Scientist: The target is a GCN5-related N-acetyltransferase from Thermotogae.

Target sequence: MKQDESRGGENRLLESQRLVLREYGKQDIPTVWEYWNDPDVKRCLMRDVPFPIRKEDEKKWYQELGEKGYRYNFAIERKQDRKYIGGCAILDLSWSNRYGTIAIFLGRDYWSKGYGSEAVKILSRFMFKEMALNRVELVVLAFNRRAIRAYEKAGFVLEGISRDRVFRDGKYCNQYYMSILSNEFSL

Starting minibinder sequence: SEPDEIIEMVKEMMKNEDFRKFFGLDDDDDPEMKFMLSWFLSIVPSALKNAGLKKDLTNRELMRLLS

Co-folded model of the target and the binder:
């Protein structure tokens, strides 16, 4: 019987053929900034969160982030060369209703290689199998056709559209809501 | 220590003018920037724990360390 060599929180549910989801390390932090500072990456990152506009509410909002925290925040690592290629997280979680909201980003060099769909499948499998959730959901900007296709390949389906929800690059853009249910997930 | 190194690195990043503009740290009222800041700040506790910090930090505790 082979010994389990898992350490640092890695396990078979947090990996695929090419990728592993792992905890962040010191060296990843500057790279997150580098990836996010790319305008094409930034403009694709989106969460529909109504924030208070008043300045006094802004300080309270920062202080309360710790109360809601992103408990499941993973570095996406390519197995072949151990390269950090992006990140993913469970942004919102309802234990009583058994659903979670996710987000993902990849560094621009890793787009269009199937990594996005692969990473989303890993995270969804973990959420269904380890966390016993019934539903995984996300939001995505309608112009982000690449991400939408990656989610469709992972089994997500469109549920709705918030029209003109986001102002980006001088125009109003639609926001898509997509989800997958546990009985629809095949891996 | 490596946790101290991470804190100092992030503090230095937060002084950067482009970083501050990106995350709205100078009173930019862009909700998208606040979302991105929230996500970025949640990465730092994970890295601190990996570096040997024994307790889970809340974002509130992290903000105190970075201030």
């Amino acid at each position: 019987m082979k010994q389990d060599e898992s350490r640092g929180g890695e396990n078979r549910l947090l990996e695929s053929q090419r990728l592993v989801l792992r905890e962040y390390g010191k060296q990843d932090i500057p790279t997150v900034w580098e990836y996010w500072n790319d305008p094409d990456v930034k403009r694709c990152l989106m969460r529909d969160v109504p924030f208070p506009i008043r300045k006094e509410d802004e300080k309270k909002w920062y202080q309360e982030l710790g109360e809601k925290g992103y408990r499941y925040n993973f570095a996406i690592e390519r197995k072949q060369d151990r390269k950090y290629i992006g990140g993913c997280a469970i942004l919102d979680l309802s234990w009583s209703n058994r659903y979670g909201t996710i987000a993902i980003f990849l560094g621009r060099d890793y787009w269009s290689k199937g990594y996005g769909s692969e990473a989303v499948k890993i995270l969804s499998r973990f959420m269904f199998k380890e966390m016993a959730l019934n539903r995984v959901e996300l939001v995505v900007l309608a112009f982000n056709r690449r991400a939408i296709r990656a989610y469709e390949k992972a089994g997500f389906v469109l549920e709705g559209i918030s029209r003109d929800r986001v102002f980006r690059d001088g125009k109003y853009c639609n926001q898509y809501y997509m989800s997958i249910l546990s009985n629809e997930f095949s891996l | 220590s490596e946790p101290d190194e991470i804190i100092e690195m992030v503090k230095e990043m937060m002084k950067n003018e482009d970083f501050r503009k990106f995350f709205g740290l100078d009173d930019d009222d862009d909700p998208e920037m606040k979302f991105m800041l929230s996500w970025f700040l949640s990465i730092v506790p994970s890295a601190l724990k990996n570096a040997g910090l024994k307790k889970d930090l809340t974002n509130r505790e992290l903000m105190r360390l970075l201030s």

Colleague: All structures and binding outcomes here are computed predictions, not measurements.

Scientist: Would the binder bind better or worse after F22→L/F35→N?

Colleague: Worse, by prediction. In the binder's second helix, leucine keeps F22's contacts with target W33, W36 and K42. In its third, F35 lies against target M46, R47 and L91, whereas asparagine only grazes R47, V49 and W61. Either lost ring could be responsible. The starting sequence remains the working design.

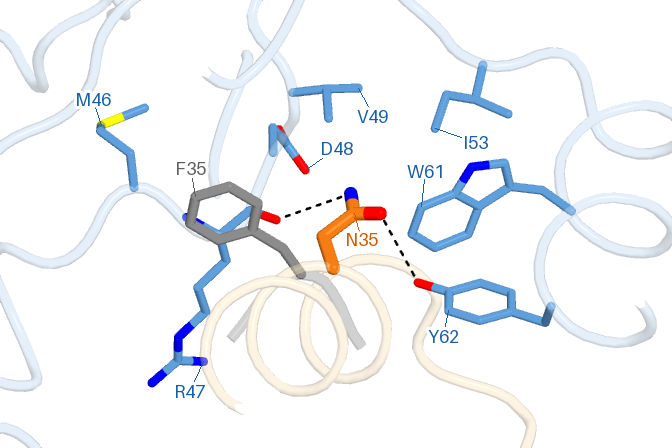
Binder F35→N near target M46, R47 and W61, with the old side chain gray, the new one orange and target residues blue. Each close-up shows one of several predicted models, with close polar atoms joined by dashes; the text follows the consensus of the predictions, so the two can differ.

Scientist: Rate D29→N/K49→H as a modification to binding.

Colleague: Most likely beneficial, with a large predicted gain. Binder loop residue 29 has no lasting target contact in either form. In helix 3, K49 has none either, but histidine hydrogen-bonds to target E23. Binder W39 also gains a hydrogen bond to target N73. The histidine bond is a plausible cause, though neither edit is tried alone. Both enter the working design.

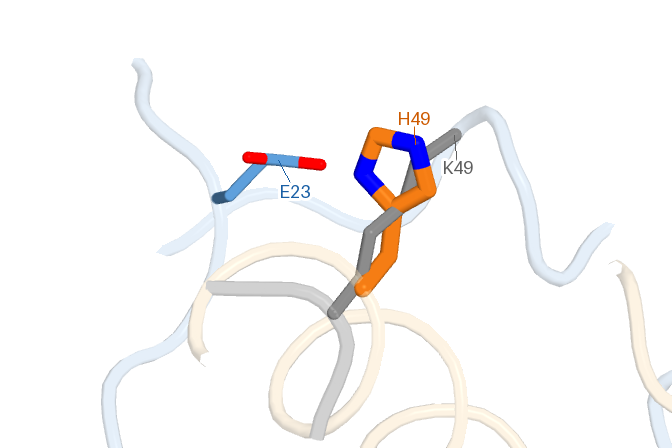
Binder K49→H beside target E23.

Scientist: Is R60→E bad news for binding?

Colleague: Neither good nor bad, the prediction says. In binder helix 4, arginine rests against target Q63, while glutamate hardly reaches it. Binder K34 also loses its salt bridge to target E58. Neither contact seems decisive, and the working design keeps R60.

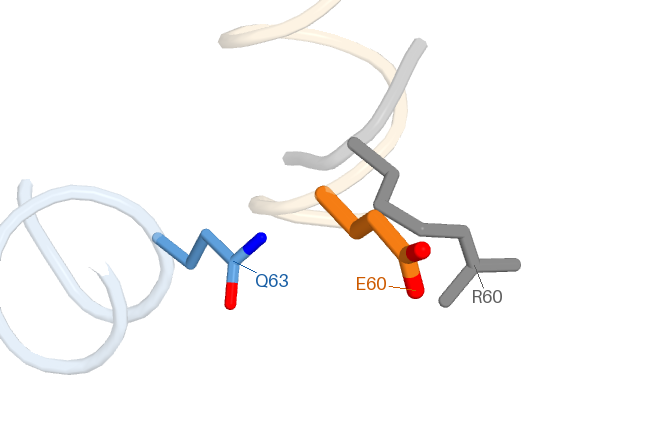
Binder R60→E beside target Q63.

Scientist: Should I worry about binding with F23→Y/F35→M?

Colleague: Yes, it is predicted to worsen sharply. In binder helix 2, tyrosine keeps F23's contact with target W36 and adds W33. Methionine at binder position 35 keeps target V49 but trades L91 for R47, and binder W39 loses target C88. Burying a hydroxyl among tryptophans may be costly, but I can't separate the edits. Both are dropped.

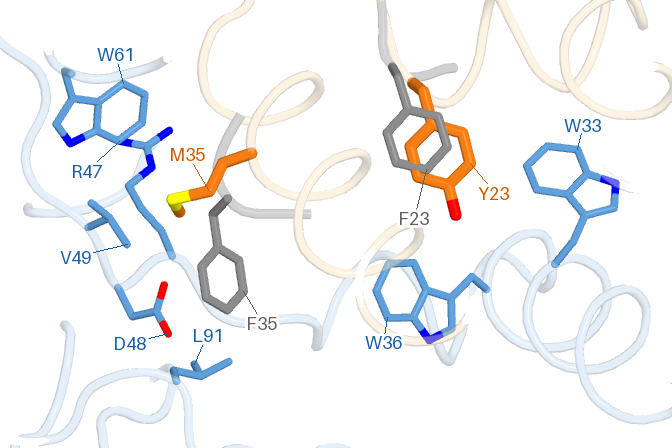
Binder F23→Y/F35→M with target W33, W36, R47, V49 and L91.

Scientist: Up, down or flat: how does E32→K/L41→V affect binding?

Colleague: Far down, in the prediction. Binder loop residue E32 touches target M46 and R47 and forms a salt bridge with R168, while L41 in helix 3 has no consistent target contact. The variant can't be placed reliably, so its contacts are unknown. Lysine might be repelled by those arginines, and valine might weaken the helix. Neither is kept.

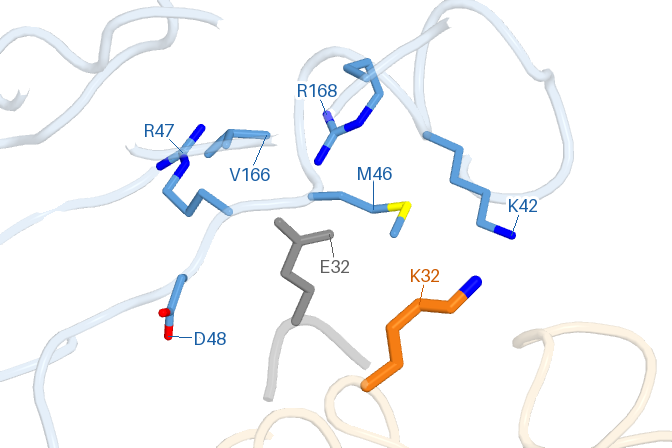
Binder E32→K near target R47 and R168, with the variant laid onto the earlier design's pose.

Scientist: Does binding rise after M9→L?

Colleague: Yes, predicted binding rises. In binder helix 1, methionine touches target K26, I29 and P30, and leucine keeps K26 and P30. Binder E5 gains packing against target K26, and binder M36 against target K42. Leucine is still hydrophobic but less flexible, so it may settle here at less cost. It joins the working design.

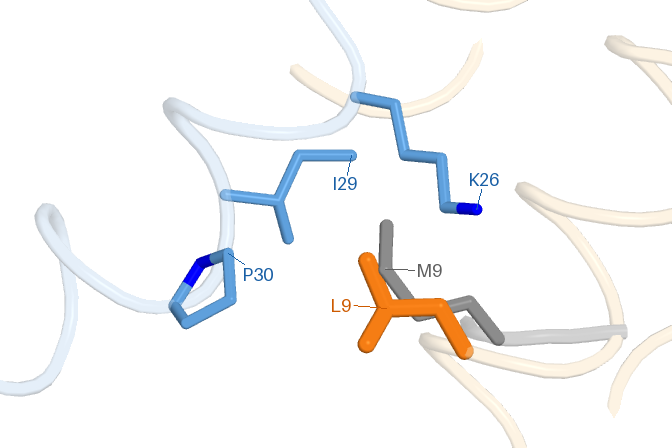
Binder M9→L with target K26, I29 and P30.

Scientist: Would binding be better or worse after M36→R?

Colleague: Much worse, as modelled. This methionine in binder helix 3 nestles against target W36, K42, L45 and M46, while arginine only brushes W36 and K42. Binder M13 and F22 also lose target W33. A positive charge probably suits this greasy patch poorly, especially beside a lysine. M36 stays.

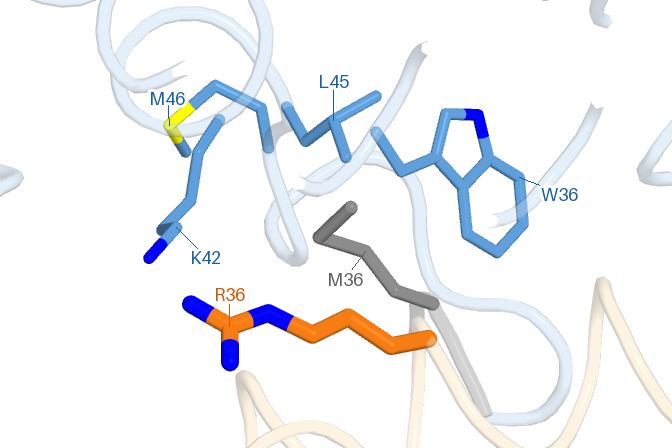
Binder M36→R among target W36, K42, L45 and M46.

Scientist: How would you rate F40→I?

Colleague: Most likely harmful, with a large predicted loss. From binder helix 3, phenylalanine reaches target I29, V32 and W36, but isoleucine holds no steady contact. Being hydrophobic apparently isn't enough without the ring's reach and shape. The working design keeps F40.

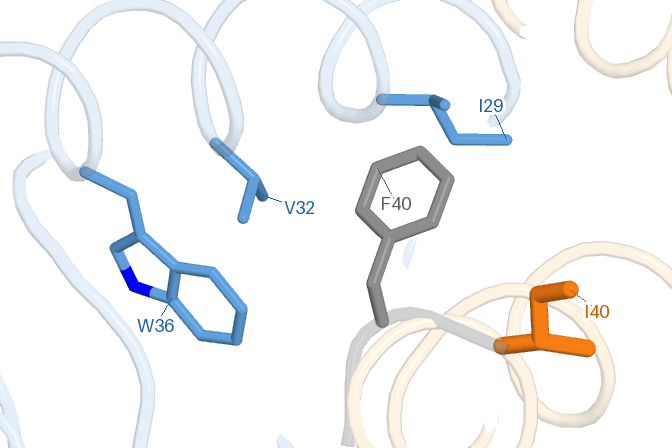
Binder F40→I with target I29, V32 and W36.

Scientist: Is P45→K/S46→N bad news for binding?

Colleague: No, the prediction is good news. In binder helix 3, proline scarcely meets target Y70, while lysine lies along G66 and Y70. Asparagine keeps serine's hydrogen bonds to the target backbone at Y24 and N73 and adds one at Y70. Removing proline may steady the helix, and the longer amide may bridge the site better. Either could explain the gain, and both carry forward.

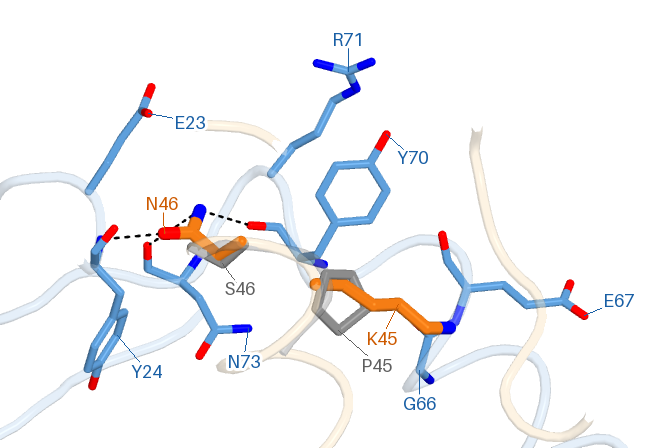
Binder P45→K/S46→N with target Y24, G66, Y70 and N73.

Scientist: Should F19→K/F22→L worry me?

Colleague: Yes, binding is predicted to worsen. In binder helix 2, lysine still touches target W33, as F19 does. Leucine at binder position 22 keeps target K42 but this time trades W33 and W36 for N37. Losing aromatic packing on the tryptophans is a reasonable explanation, though both rounds with F22→L include another edit. The phenylalanines stay.

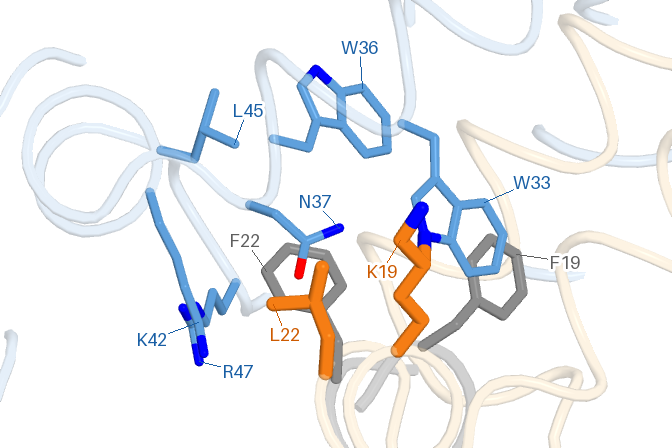
Binder F19→K/F22→L with target W33, W36, N37 and K42.

Scientist: Up, down or flat for F35→Q?

Colleague: Flat, as computed. Binder F35 now contacts target M46, R47, D48, W61 and L91, with a backbone hydrogen bond to R47. Glutamine merely skims target V49, F51 and L91. The contacts don't explain why this costs so little, which cautions against blaming position 35 for the earlier paired losses. The working design is unchanged.

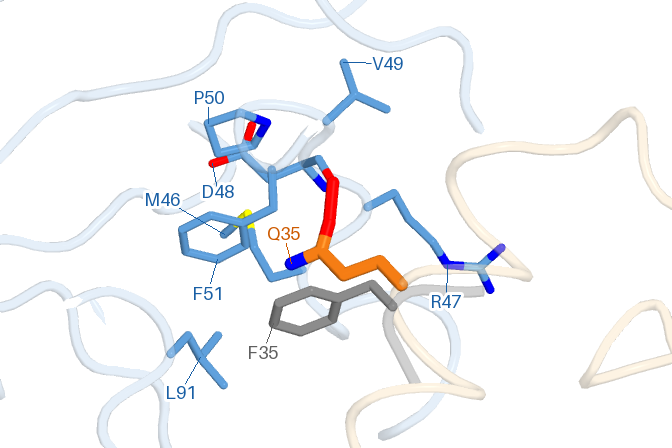
Binder F35→Q near target R47, V49, F51 and L91.

Scientist: Does binding rise after E5→D/S38→T?

Colleague: No, it is predicted to stay flat. In binder helix 1, the shorter aspartate touches target K26 without E5's salt bridge. In helix 3, threonine keeps serine's packing against target Y62 and L65 but loses its hydrogen bond to the Y62 backbone. These polar links appear dispensable. Neither edit is adopted.

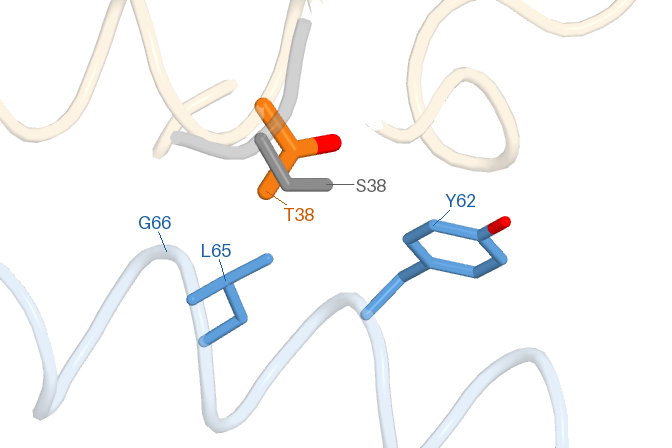
Binder S38→T with target Y62, L65 and G66.

Scientist: Better or worse after M36→P/N50→S?

Colleague: Neither, binding is expected to be similar. Proline at binder position 36 gives up target W36 and L45 for R47. Further along helix 3, N50 touches target E23 and hydrogen-bonds to the Y24 backbone, while serine only grazes them. Proline may be tolerated because it sits near the helix's start. This suggests arginine's trouble at 36 is charge or bulk more than the missing methionine. M36 and N50 stay.

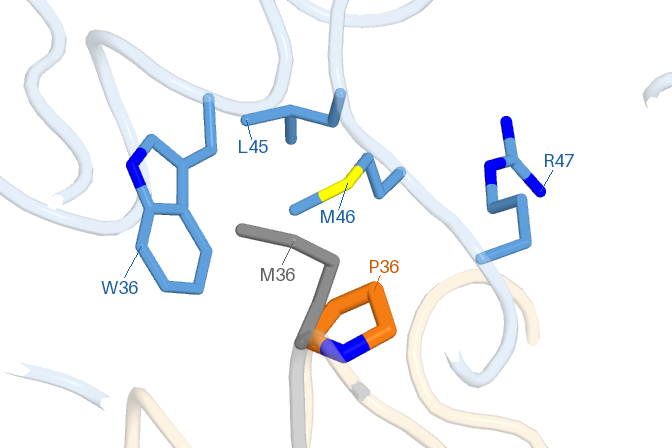
Binder M36→P with target W36, L45 and R47.

Scientist: Rate K34→L for binding.

Colleague: Most likely neutral, by prediction. Early in binder helix 3, either side chain leans on target Y62, so a stretch of hydrocarbon seems to serve with or without a charge. The working design keeps K34.

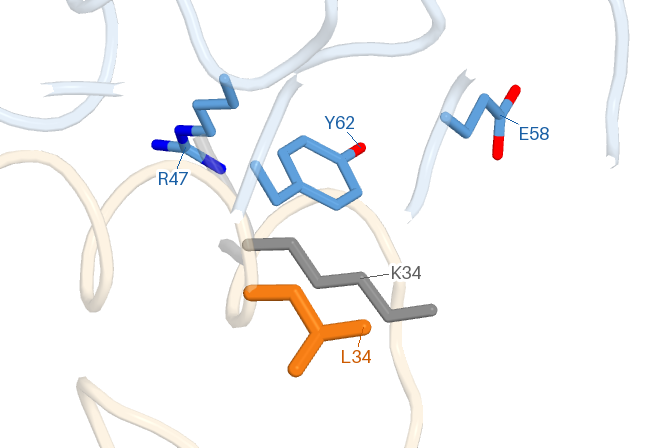
Binder K34→L near target R47, E58 and Y62.

Scientist: Is K45→Y bad news for binding?

Colleague: Neither good nor bad, as modelled. Tyrosine keeps lysine's contact with target Y70 and loses G66. Binder position 45 therefore seems not to need a positive charge. K45 stays.

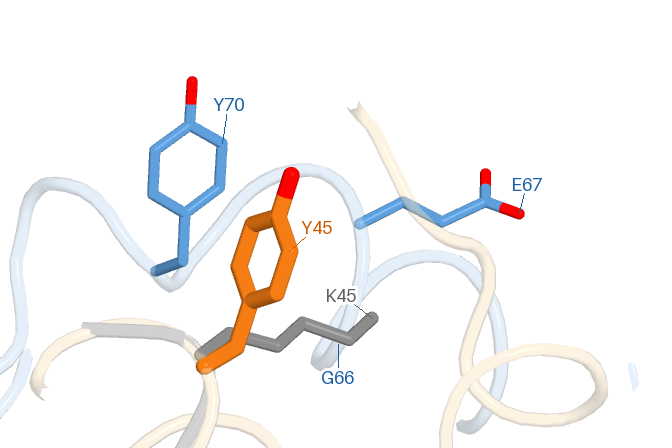
Binder K45→Y with target G66, E67 and Y70.

Scientist: Which design is best overall?

Colleague: The working design with M9→L/D29→N/P45→K/S46→N/K49→H. It is predicted to bind far better than the start, with a confidently modelled interface.

Final sequence: SEPDEIIELVKEMMKNEDFRKFFGLDDDNDPEMKFMLSWFLSIVKNALHNAGLKKDLTNRELMRLLS

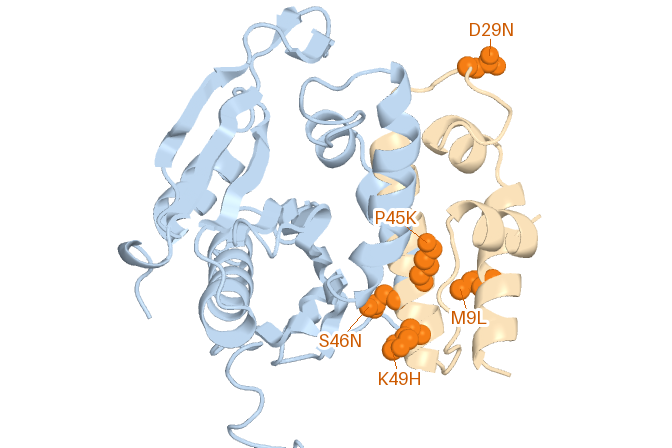
The whole final complex, with the target pale blue, the binder pale orange and side chains that differ from the start as orange spheres.

Scientist: What does this target want from a binder?

Colleague: The predictions favor hydrophobic cover over target I29, V32, W33 and W36. The clearest case is phenylalanine at binder position 40, while support for F19, F22 and F23 comes only from paired edits. Binder W39 reaches the target's strands around A89 and F105, and binder I43 meets target Y24 and V32, though neither is varied. Leucine is preferred to methionine at binder position 9.

Further along binder helix 3, they favor lysine or tyrosine at 45, alongside an asparagine at 46 that hydrogen-bonds to the target backbone. Binder H49 is favored together with N29, although in the final complex it rests on target Y70 instead of bonding to E23. Binder positions 5, 34, 35, 38 and 50 tolerate some change.

They disfavor arginine at binder position 36 and the shorter, branched isoleucine at 40. More tentatively, they favor keeping binder 32 acidic near the target's arginines and keeping leucine at binder 41.